# Mutating a minibinder against a DUF6894 protein

The target was a DUF6894 domain-containing protein from Methylobacteriaceae, and the sequence used may represent a single domain. Its binding site combined hydrophobic side chains from helix and strand with a loop rich in acidic residues.

Target sequence: MPLYFFDLHDGTNFVKDEEGFDLEGPDAVRERLARIMTKVMRGVTPSADRQDFFAIARDEQGRVLFRAHLSLDMEAVESA

Starting minibinder, 72 residues: MRRRREEDRLFEEFFELARSLERNGTRSAARRVRRLERRYPDPATRAMQRLYDRYPDDDGVRVLFYAYIIFA

This is the structural model for those sequences.
């Protein structure tokens, strides 16, 4: 079963997946990447107006199959 | 209670993992996180979230949190 690797970063901190996951193909890889992005955004309590997460899914040869970017932008709405 | 004891123990274990992450590497931490989550799924998730909530700007804690998201 092919191995795929998932890296995640927020612009400052980076995790490189050196373990890998046995997945049956690109659809499963895409689904796992999406789950990673939603889980990290759900777990983070924003302390700034902007939160950005970037992730990639790579194969055993290091080729990138998917990139994902998820962001949250918040601003206070004040009356004049 | 028993849930609280496991969560507190896991909090301290994750804290140690975060502090030693630079020395021991992400691979070792990923394996440990995966094993602990498999054995104590709910307490581990709560402990990891509590650790991140307590130290959200600590680089080691952030990296461990991301590893937890990837591997657990």
């Amino acid at each position: 079963m092919p191995l795929y690797f998932f890296d995640l970063h927020d612009g400052t901190n980076f995790v490189k997946d050196e373990e890998g996951f046995d997945l049956e193909g690109p659809d499963a890889v895409r689904e796992r990447l999406a789950r990673i992005m939603t889980k990290v955004m759900r777990g983070v309590t924003p302390s700034a107006d902007r939160q950005d997460f970037f992730a990639i899914a790579r194969d055993e040869q290091g080729r990138v199959l998917f990139r994902a970017h998820l962001s949250l932008d918040m601003e206070a709405v004040e009356s004049a | 209670m028993r849930r609280r004891r496991e969560e507190d123990r896991l909090f301290e274990e994750f804290f140690e993992l975060a502090r030693s992450l630079e020395r021991n590497g992400t691979r070792s931490a990923a394996r440990r996180v995966r094993r602990l989550e498999r054995r104590y799924p709910d307490p581990a998730t709560r402990a990891m979230q509590r650790l991140y909530d307590r130290y959200p700007d600590d680089d080691g804690v952030r990296v461990l949190f991301y590893a937890y998201i990837i591997f657990a």

All structures and changes in binding described here were predicted by computation, and none was observed experimentally.

The binder initially made most of its contacts through helix 4. Its Tyr66, Ile69 and Ile70 lay against a patch that included target Leu8, Val15, Ile36 and Val40, while its Arg62 paired with target Asp10. Helix 3 met target Gly43 and Val44, and binder Arg27 and Arg31 in helix 2 formed salt bridges with target Glu19. Each mutant was made from the current lead, meaning the best binder design so far.

## Asp59 to Glu and Tyr66 to Phe

Mutating Asp59 to Glu and Tyr66 to Phe weakened the modelled interaction. Both helix 4 positions lost a hydrogen bond: the longer Glu59 only grazed target Asn13, and Phe66 kept its packing but lacked the hydroxyl that had reached target Asp10. The cost could not be assigned to either mutation, and the starting design was retained.

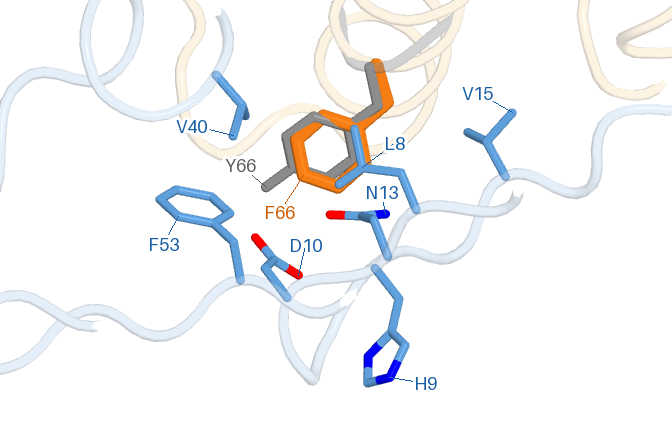
Tyr66 to Phe, with the old side chain gray, the new one orange, and target residues including Leu8, Asp10 and Phe53 blue. In every panel, a dashed line is a polar contact in that particular model; some don't hold up in repeat predictions, and the text doesn't count them.

## Ile70 to Ser and Phe71 to Leu

Ile70 to Ser with Phe71 to Leu was predicted to be severely damaging. In the current lead, Ile70 rested against target Leu8, Val15 and Phe21, and Phe71 against target Asp17, Glu19 and Phe21. The mutant could not be placed reliably, perhaps because a small, polar serine left hydrophobic surface uncovered.

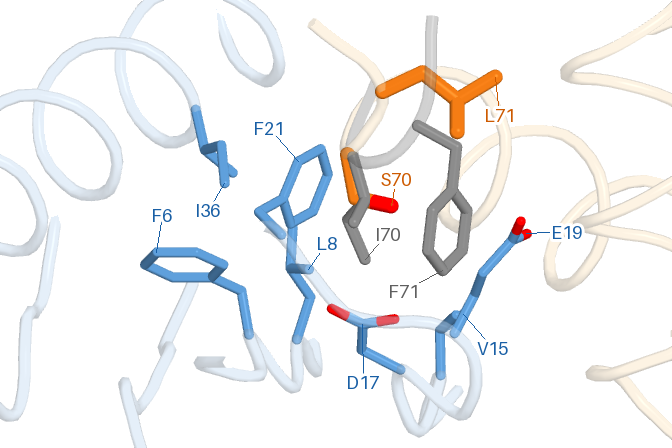
Ile70 to Ser and Phe71 to Leu, with target Leu8, Val15, Asp17 and Phe21.

## Asp59 to Glu and Phe71 to Tyr

Combining Asp59 to Glu with Phe71 to Tyr left the modelled interaction essentially unchanged. Tyr71 preserved the ring contacts and added a hydrogen bond to target Asp17, whereas Glu59 again lost the bond to target Asn13. Gain and loss may have cancelled, and neither mutation was kept.

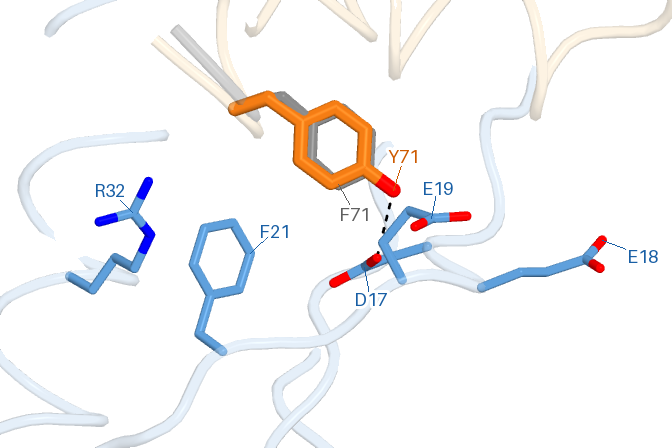
Phe71 to Tyr beside target Asp17, Glu19 and Phe21.

## Tyr52 to Phe, Ile70 to Lys and Ala72 to Pro

With Tyr52 to Phe, Ile70 to Lys and Ala72 to Pro, the modelled interface deteriorated sharply. No dependable binding geometry emerged. Burying a charged lysine in the hydrophobic site of Ile70 was a plausible cause, although the changes in helix 3 and at the binder's terminus could have contributed.

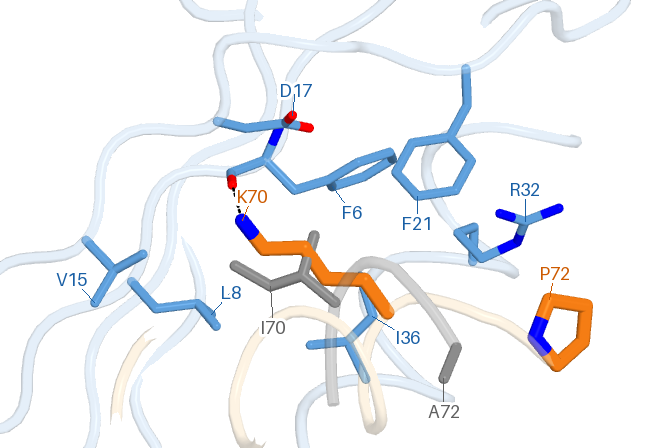
Ile70 to Lys and Ala72 to Pro, with target Leu8, Val15, Phe21 and Arg32.

## Tyr52 to Val

Tyr52 to Val, in helix 3, was predicted to be tolerated, without a gain. The smaller side chain largely withdrew from target Val44, which binder Arg62 now touched. Other contacts were traded, including the loss of that arginine's hydrogen bond to target Asn13, and the current lead stayed the same.

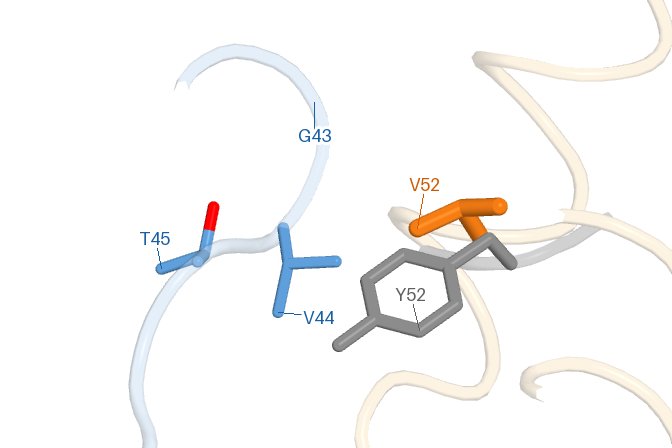
Tyr52 to Val near target Gly43, Val44 and Thr45.

## Arg27 to Asp, Arg34 to Phe and Ile70 to Glu

Together, Arg27 to Asp, Arg34 to Phe and Ile70 to Glu were computed to be highly unfavorable. The mutant's placement was uncertain, but the old contacts suggested two problems. One acid replaced the salt-bridge partner of target Glu19, and another replaced a side chain in hydrophobic surroundings.

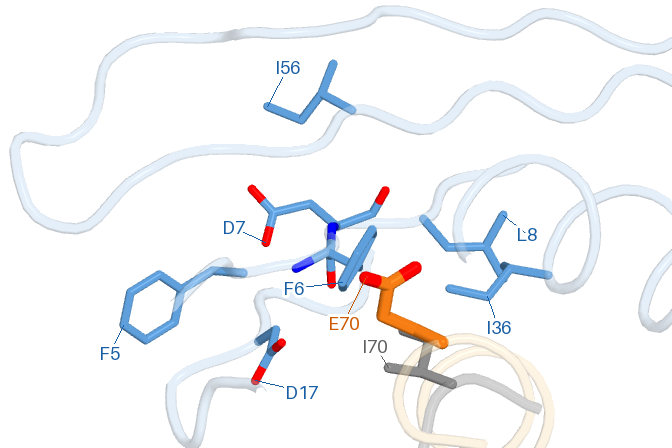
Ile70 to Glu, with the mutant superimposed on the earlier design's pose, near target Phe6, Leu8, Asp17 and Ile36.

## Ala30 to Glu and Ile70 to Met

The modelled interaction got weaker with Ala30 to Glu and Ile70 to Met. In helix 2, Glu30 gained hydrogen bonds to the target backbone but brought negative charge close to target Asp17 and Glu19. Met70 reached target Phe6 and Ile36 while giving up target Phe21 and the backbone bond to target Arg32. Repulsion, altered packing or both may have been responsible.

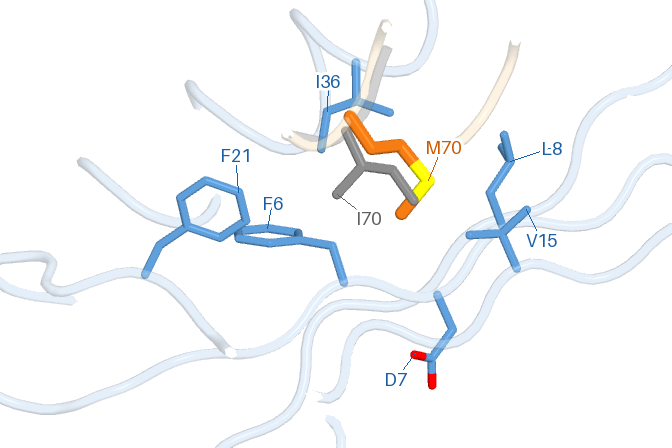
Ile70 to Met among target Phe6, Leu8, Val15, Phe21 and Ile36.

## Ala30 to Lys, Asp59 to His and Ile70 to Tyr

Introducing Ala30 to Lys, Asp59 to His and Ile70 to Tyr was predicted to be very damaging. The complex had no reliable arrangement. Tyrosine may have been too bulky for the isoleucine's site, though the mutant also lacked the aspartate that had bonded to target Asn13.

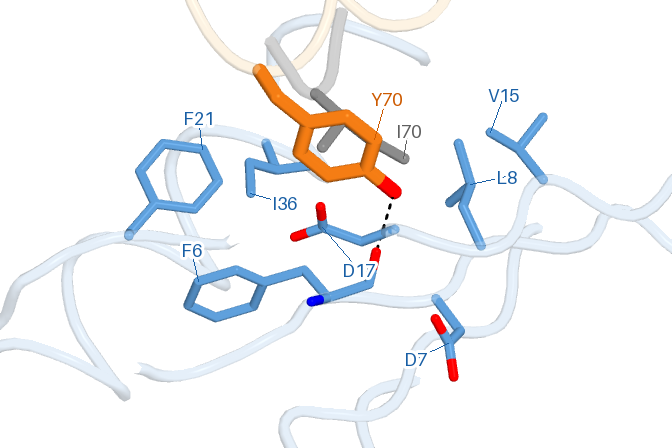
Ile70 to Tyr with target Phe6, Leu8, Val15 and Phe21.

## Tyr66 to Met, Ile69 to Ala and Ala72 to Ile

With Tyr66 to Met, Ile69 to Ala and Ala72 to Ile, the modelled interaction got stronger. Flexible, nonpolar Met66 covered much of the tyrosine's patch, including target Leu8, Val15 and Phe53, without the hydrogen bond to target Asp10. Ala69 gave up packing against target Ile36 and Val40 but kept its backbone bond to target Lys39, which the backbone of Ile72 now also engaged. No single mutation could be credited, and all three entered the current lead.

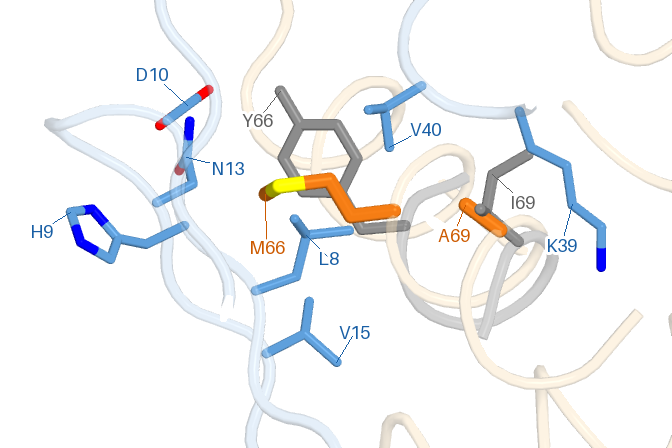
Tyr66 to Met and Ile69 to Ala, with target Leu8, Val15, Lys39, Val40 and Phe53.

## Arg34 to Lys and Phe71 to Leu

Arg34 to Lys with Phe71 to Leu was computed to be neutral and was not adopted. Binder position 34 had little contact in either form. Leu71 lost the ring's packing but made a backbone hydrogen bond to target Arg32, and binder Arg27 gained a salt bridge to target Glu18, possibly compensating.

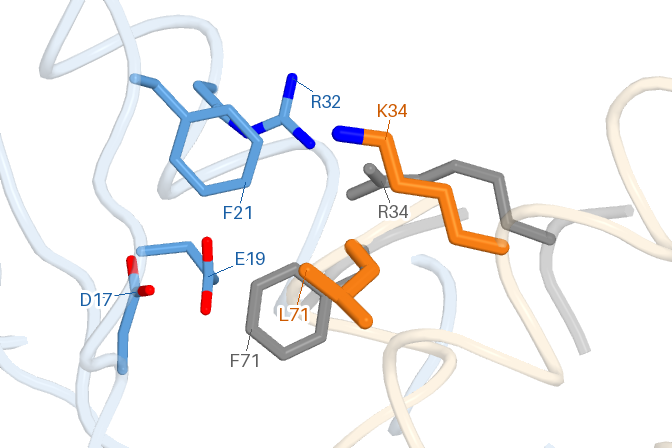
Phe71 to Leu and Arg34 to Lys, with target Asp17, Glu19, Phe21 and Arg32.

## Val63 to Ile and Phe71 to Tyr

Pairing Val63 to Ile with Phe71 to Tyr improved the modelled interface, and both were carried forward. Ile63 presented a slightly larger branched side chain to target Asn13 and Val15. Tyr71 retained the aromatic packing and hydrogen-bonded to target Asp17, a natural partner for a hydroxyl. Either change could have supplied the gain.

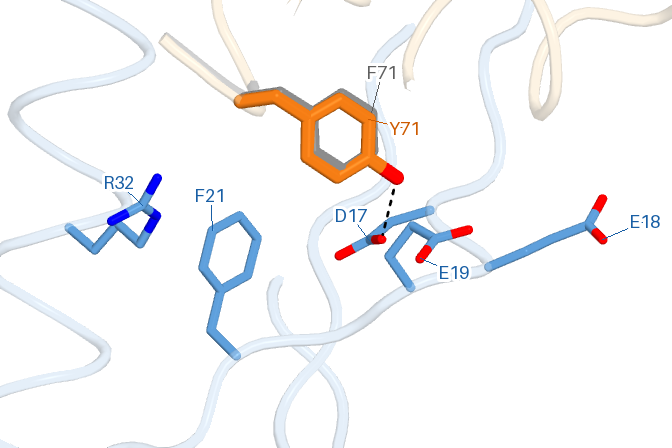
Phe71 to Tyr with target Asp17, Glu19, Phe21 and Arg32.

## Met66 to Tyr and Ile72 to Leu

Met66 to Tyr with Ile72 to Leu made the modelled interaction much weaker. Tyr66 regained its hydrogen bond to target Asp10 but lost methionine's contacts with target His9 and Asn13. Leu72 preserved the backbone bond to target Lys39. These modest differences did not explain so large a decline.

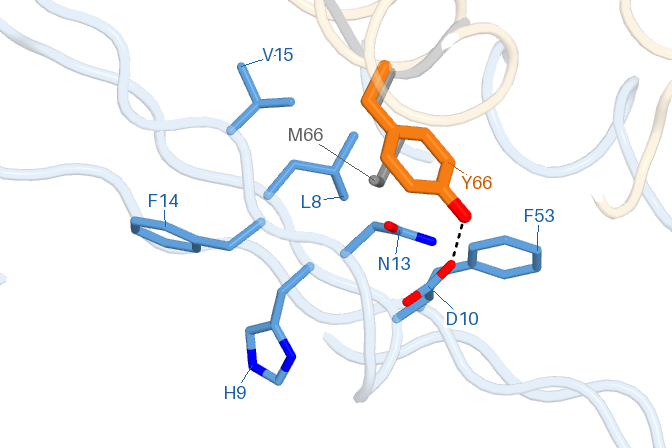
Met66 to Tyr among target His9, Asp10, Asn13 and Phe53.

## Tyr52 to Pro and Ala69 to Leu

Mutating Tyr52 to Pro and Ala69 to Leu was computed to be strongly unfavorable. Leu69 added packing against target Leu8, Lys39 and Val40, but Pro52 lost the hydrogen bond to the backbone of target Gly43. Proline lacks an amide hydrogen and may have distorted helix 3, although its effect was not isolated.

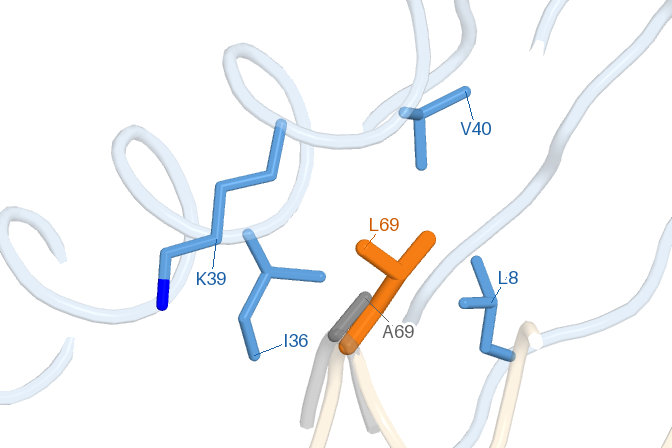
Ala69 to Leu beside target Leu8, Ile36, Lys39 and Val40.

## Ile63 to Leu

The modelled interface deteriorated on changing Ile63 to Leu. Leucine still touched target Asn13 but no longer packed against target Val15. Because the two side chains are isomers, the result pointed to shape: branching next to the backbone, as in valine and isoleucine, seemed to suit this spot.

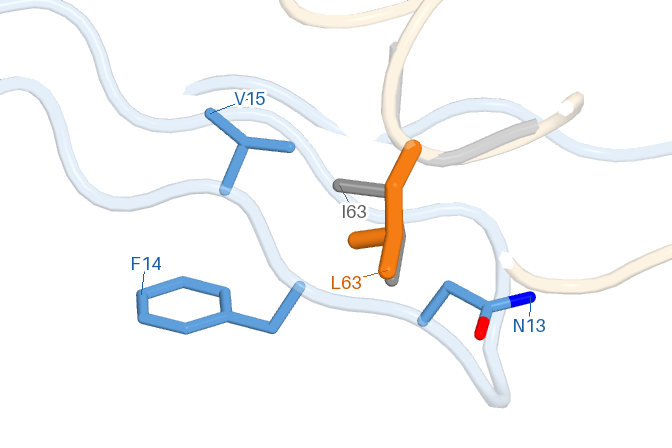
Ile63 to Leu against target Asn13, Phe14 and Val15.

## Tyr52 to Ala, Phe65 to Ala and Ala69 to Gly

Tyr52 to Ala, Phe65 to Ala and Ala69 to Gly greatly weakened the modelled interaction. Removing both rings cost a hydrogen bond and most of their packing around target Val40, Arg42 and Gly43. Glycine may also have loosened helix 4, so lost contact and added flexibility could not be separated.

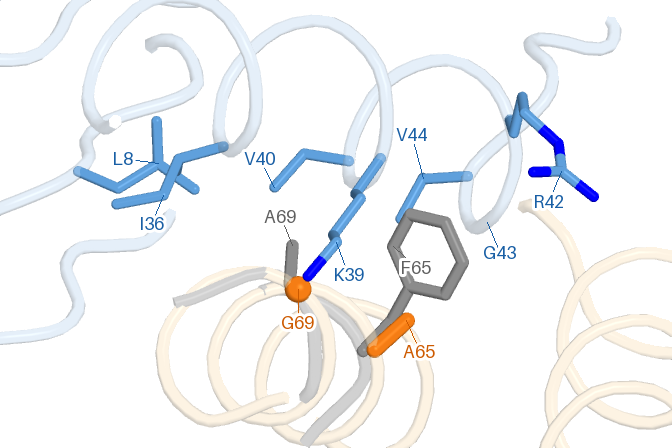
Phe65 to Ala and Ala69 to Gly, with target Lys39, Val40, Arg42 and Gly43.

## Phe65 to Thr

Phe65 to Thr was predicted to be tolerated, though it did not displace the current lead. Threonine only brushed target Val40 and Val44. Binder Tyr52 settled against target Val44, and binder Ala69 against target Lys39 and Val40, perhaps making up for the missing ring.

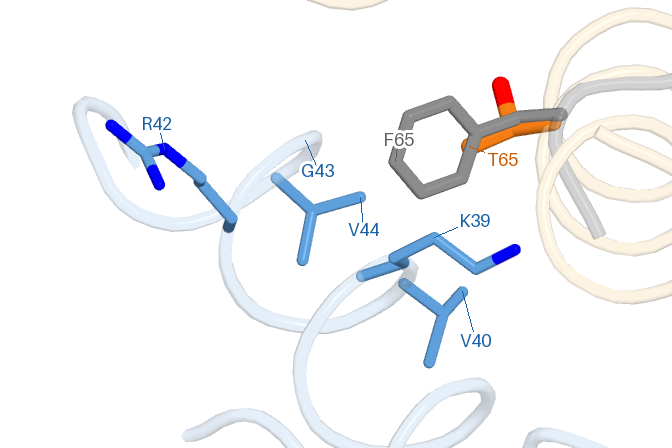
Phe65 to Thr near target Val40, Arg42, Gly43 and Val44.

## Met66 to Tyr

On its own, Met66 to Tyr made little difference to the modelled interaction, and methionine was retained. Tyrosine again exchanged contacts with target His9 and Asn13 for a hydrogen bond to target Asp10. The earlier double mutant's decline therefore probably arose from Ile72 to Leu, alone or in combination with the tyrosine.

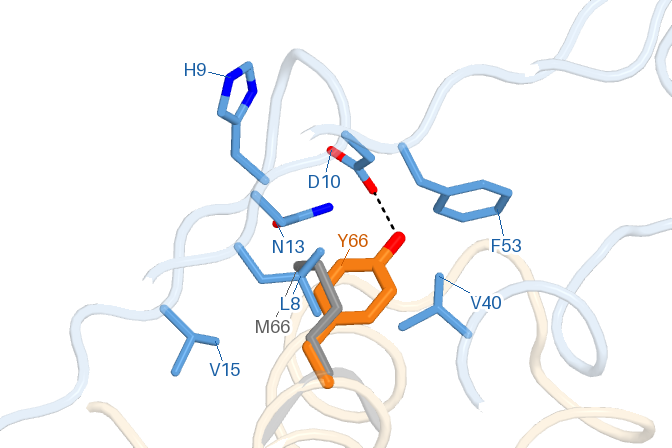
Met66 to Tyr with target Leu8, Asp10, Val15 and Phe53.

## Ala69 to Glu

Changing Ala69 to Glu was computed to be neutral, so alanine stayed. Where alanine had made only light contact, Glu69 lay against target Lys39 and Val40 and formed a backbone hydrogen bond to that lysine. The neighboring positive charge may have helped accommodate an acid.

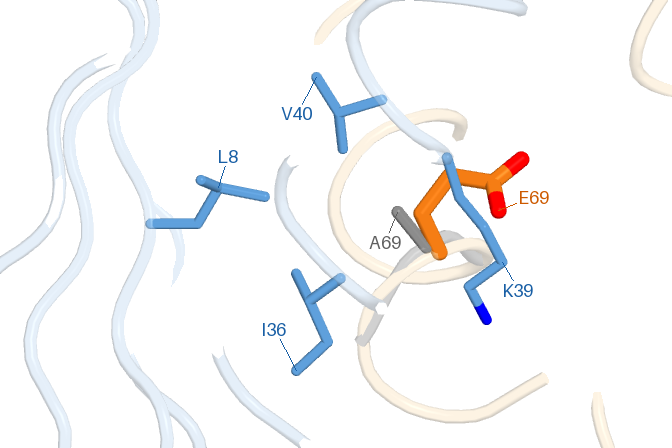
Ala69 to Glu beside target Ile36, Lys39 and Val40.

## Tyr52 to Val in a different background

This time, Tyr52 to Val was predicted to be advantageous, and it was kept. Valine surrendered the hydrogen bond to target Gly43 and made hydrophobic contact with target Val44. Binder Gln49 shifted its hydrogen bond from the backbone of target Arg42 to that of Gly43, while binder Asp57 and Arg62 gained bonds to target Ser47 and Gln51, respectively. The same mutation had been neutral in the starting design, so its value apparently depended on the intervening changes.

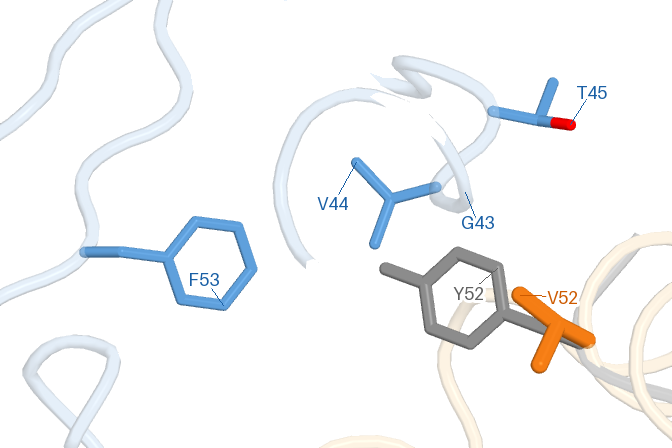
Tyr52 to Val with target Gly43, Val44, Thr45 and Phe53.

## The resulting design

This last mutant was the best overall, with a modelled interaction far stronger than at the start. It carried Tyr52 to Val, Val63 to Ile, Tyr66 to Met, Ile69 to Ala, Phe71 to Tyr and Ala72 to Ile.

Final sequence: MRRRREEDRLFEEFFELARSLERNGTRSAARRVRRLERRYPDPATRAMQRLVDRYPDDDGVRILFMAYAIYI

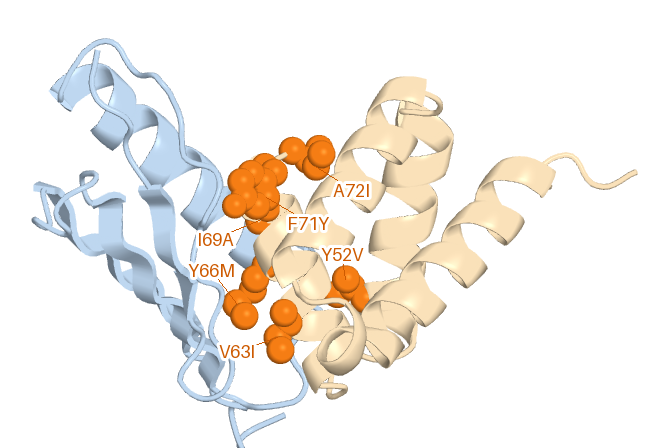
The final complex, with the target pale blue, the binder pale orange, and side chains that differ from the start as orange spheres.

## What the target wanted from a binder

The predictions favored a hydrophobic face on binder helix 4, laid across target Leu8, Val15, Phe21 and Phe53. Binder Ile70 appeared central: every mutant that replaced it fared worse, especially with polar, charged or aromatic residues, although each carried other mutations. Binder position 63 favored isoleucine over leucine, and position 66 accepted methionine or tyrosine. Position 71 was more permissive, with tyrosine offering both packing and a hydrogen bond to target Asp17.

Around this center, the best model kept binder Arg27, Arg31 and Arg62 opposite target acids, Asp59 beside target Asn13, and a compact Val52 against target Val44. Binder position 65 tolerated threonine, and position 69 alanine or glutamate. Combined mutants suggested, less firmly, avoiding acids facing the target's acidic loop, proline in helix 3, leucine at binder position 72, and simultaneous truncation of binder positions 52, 65 and 69.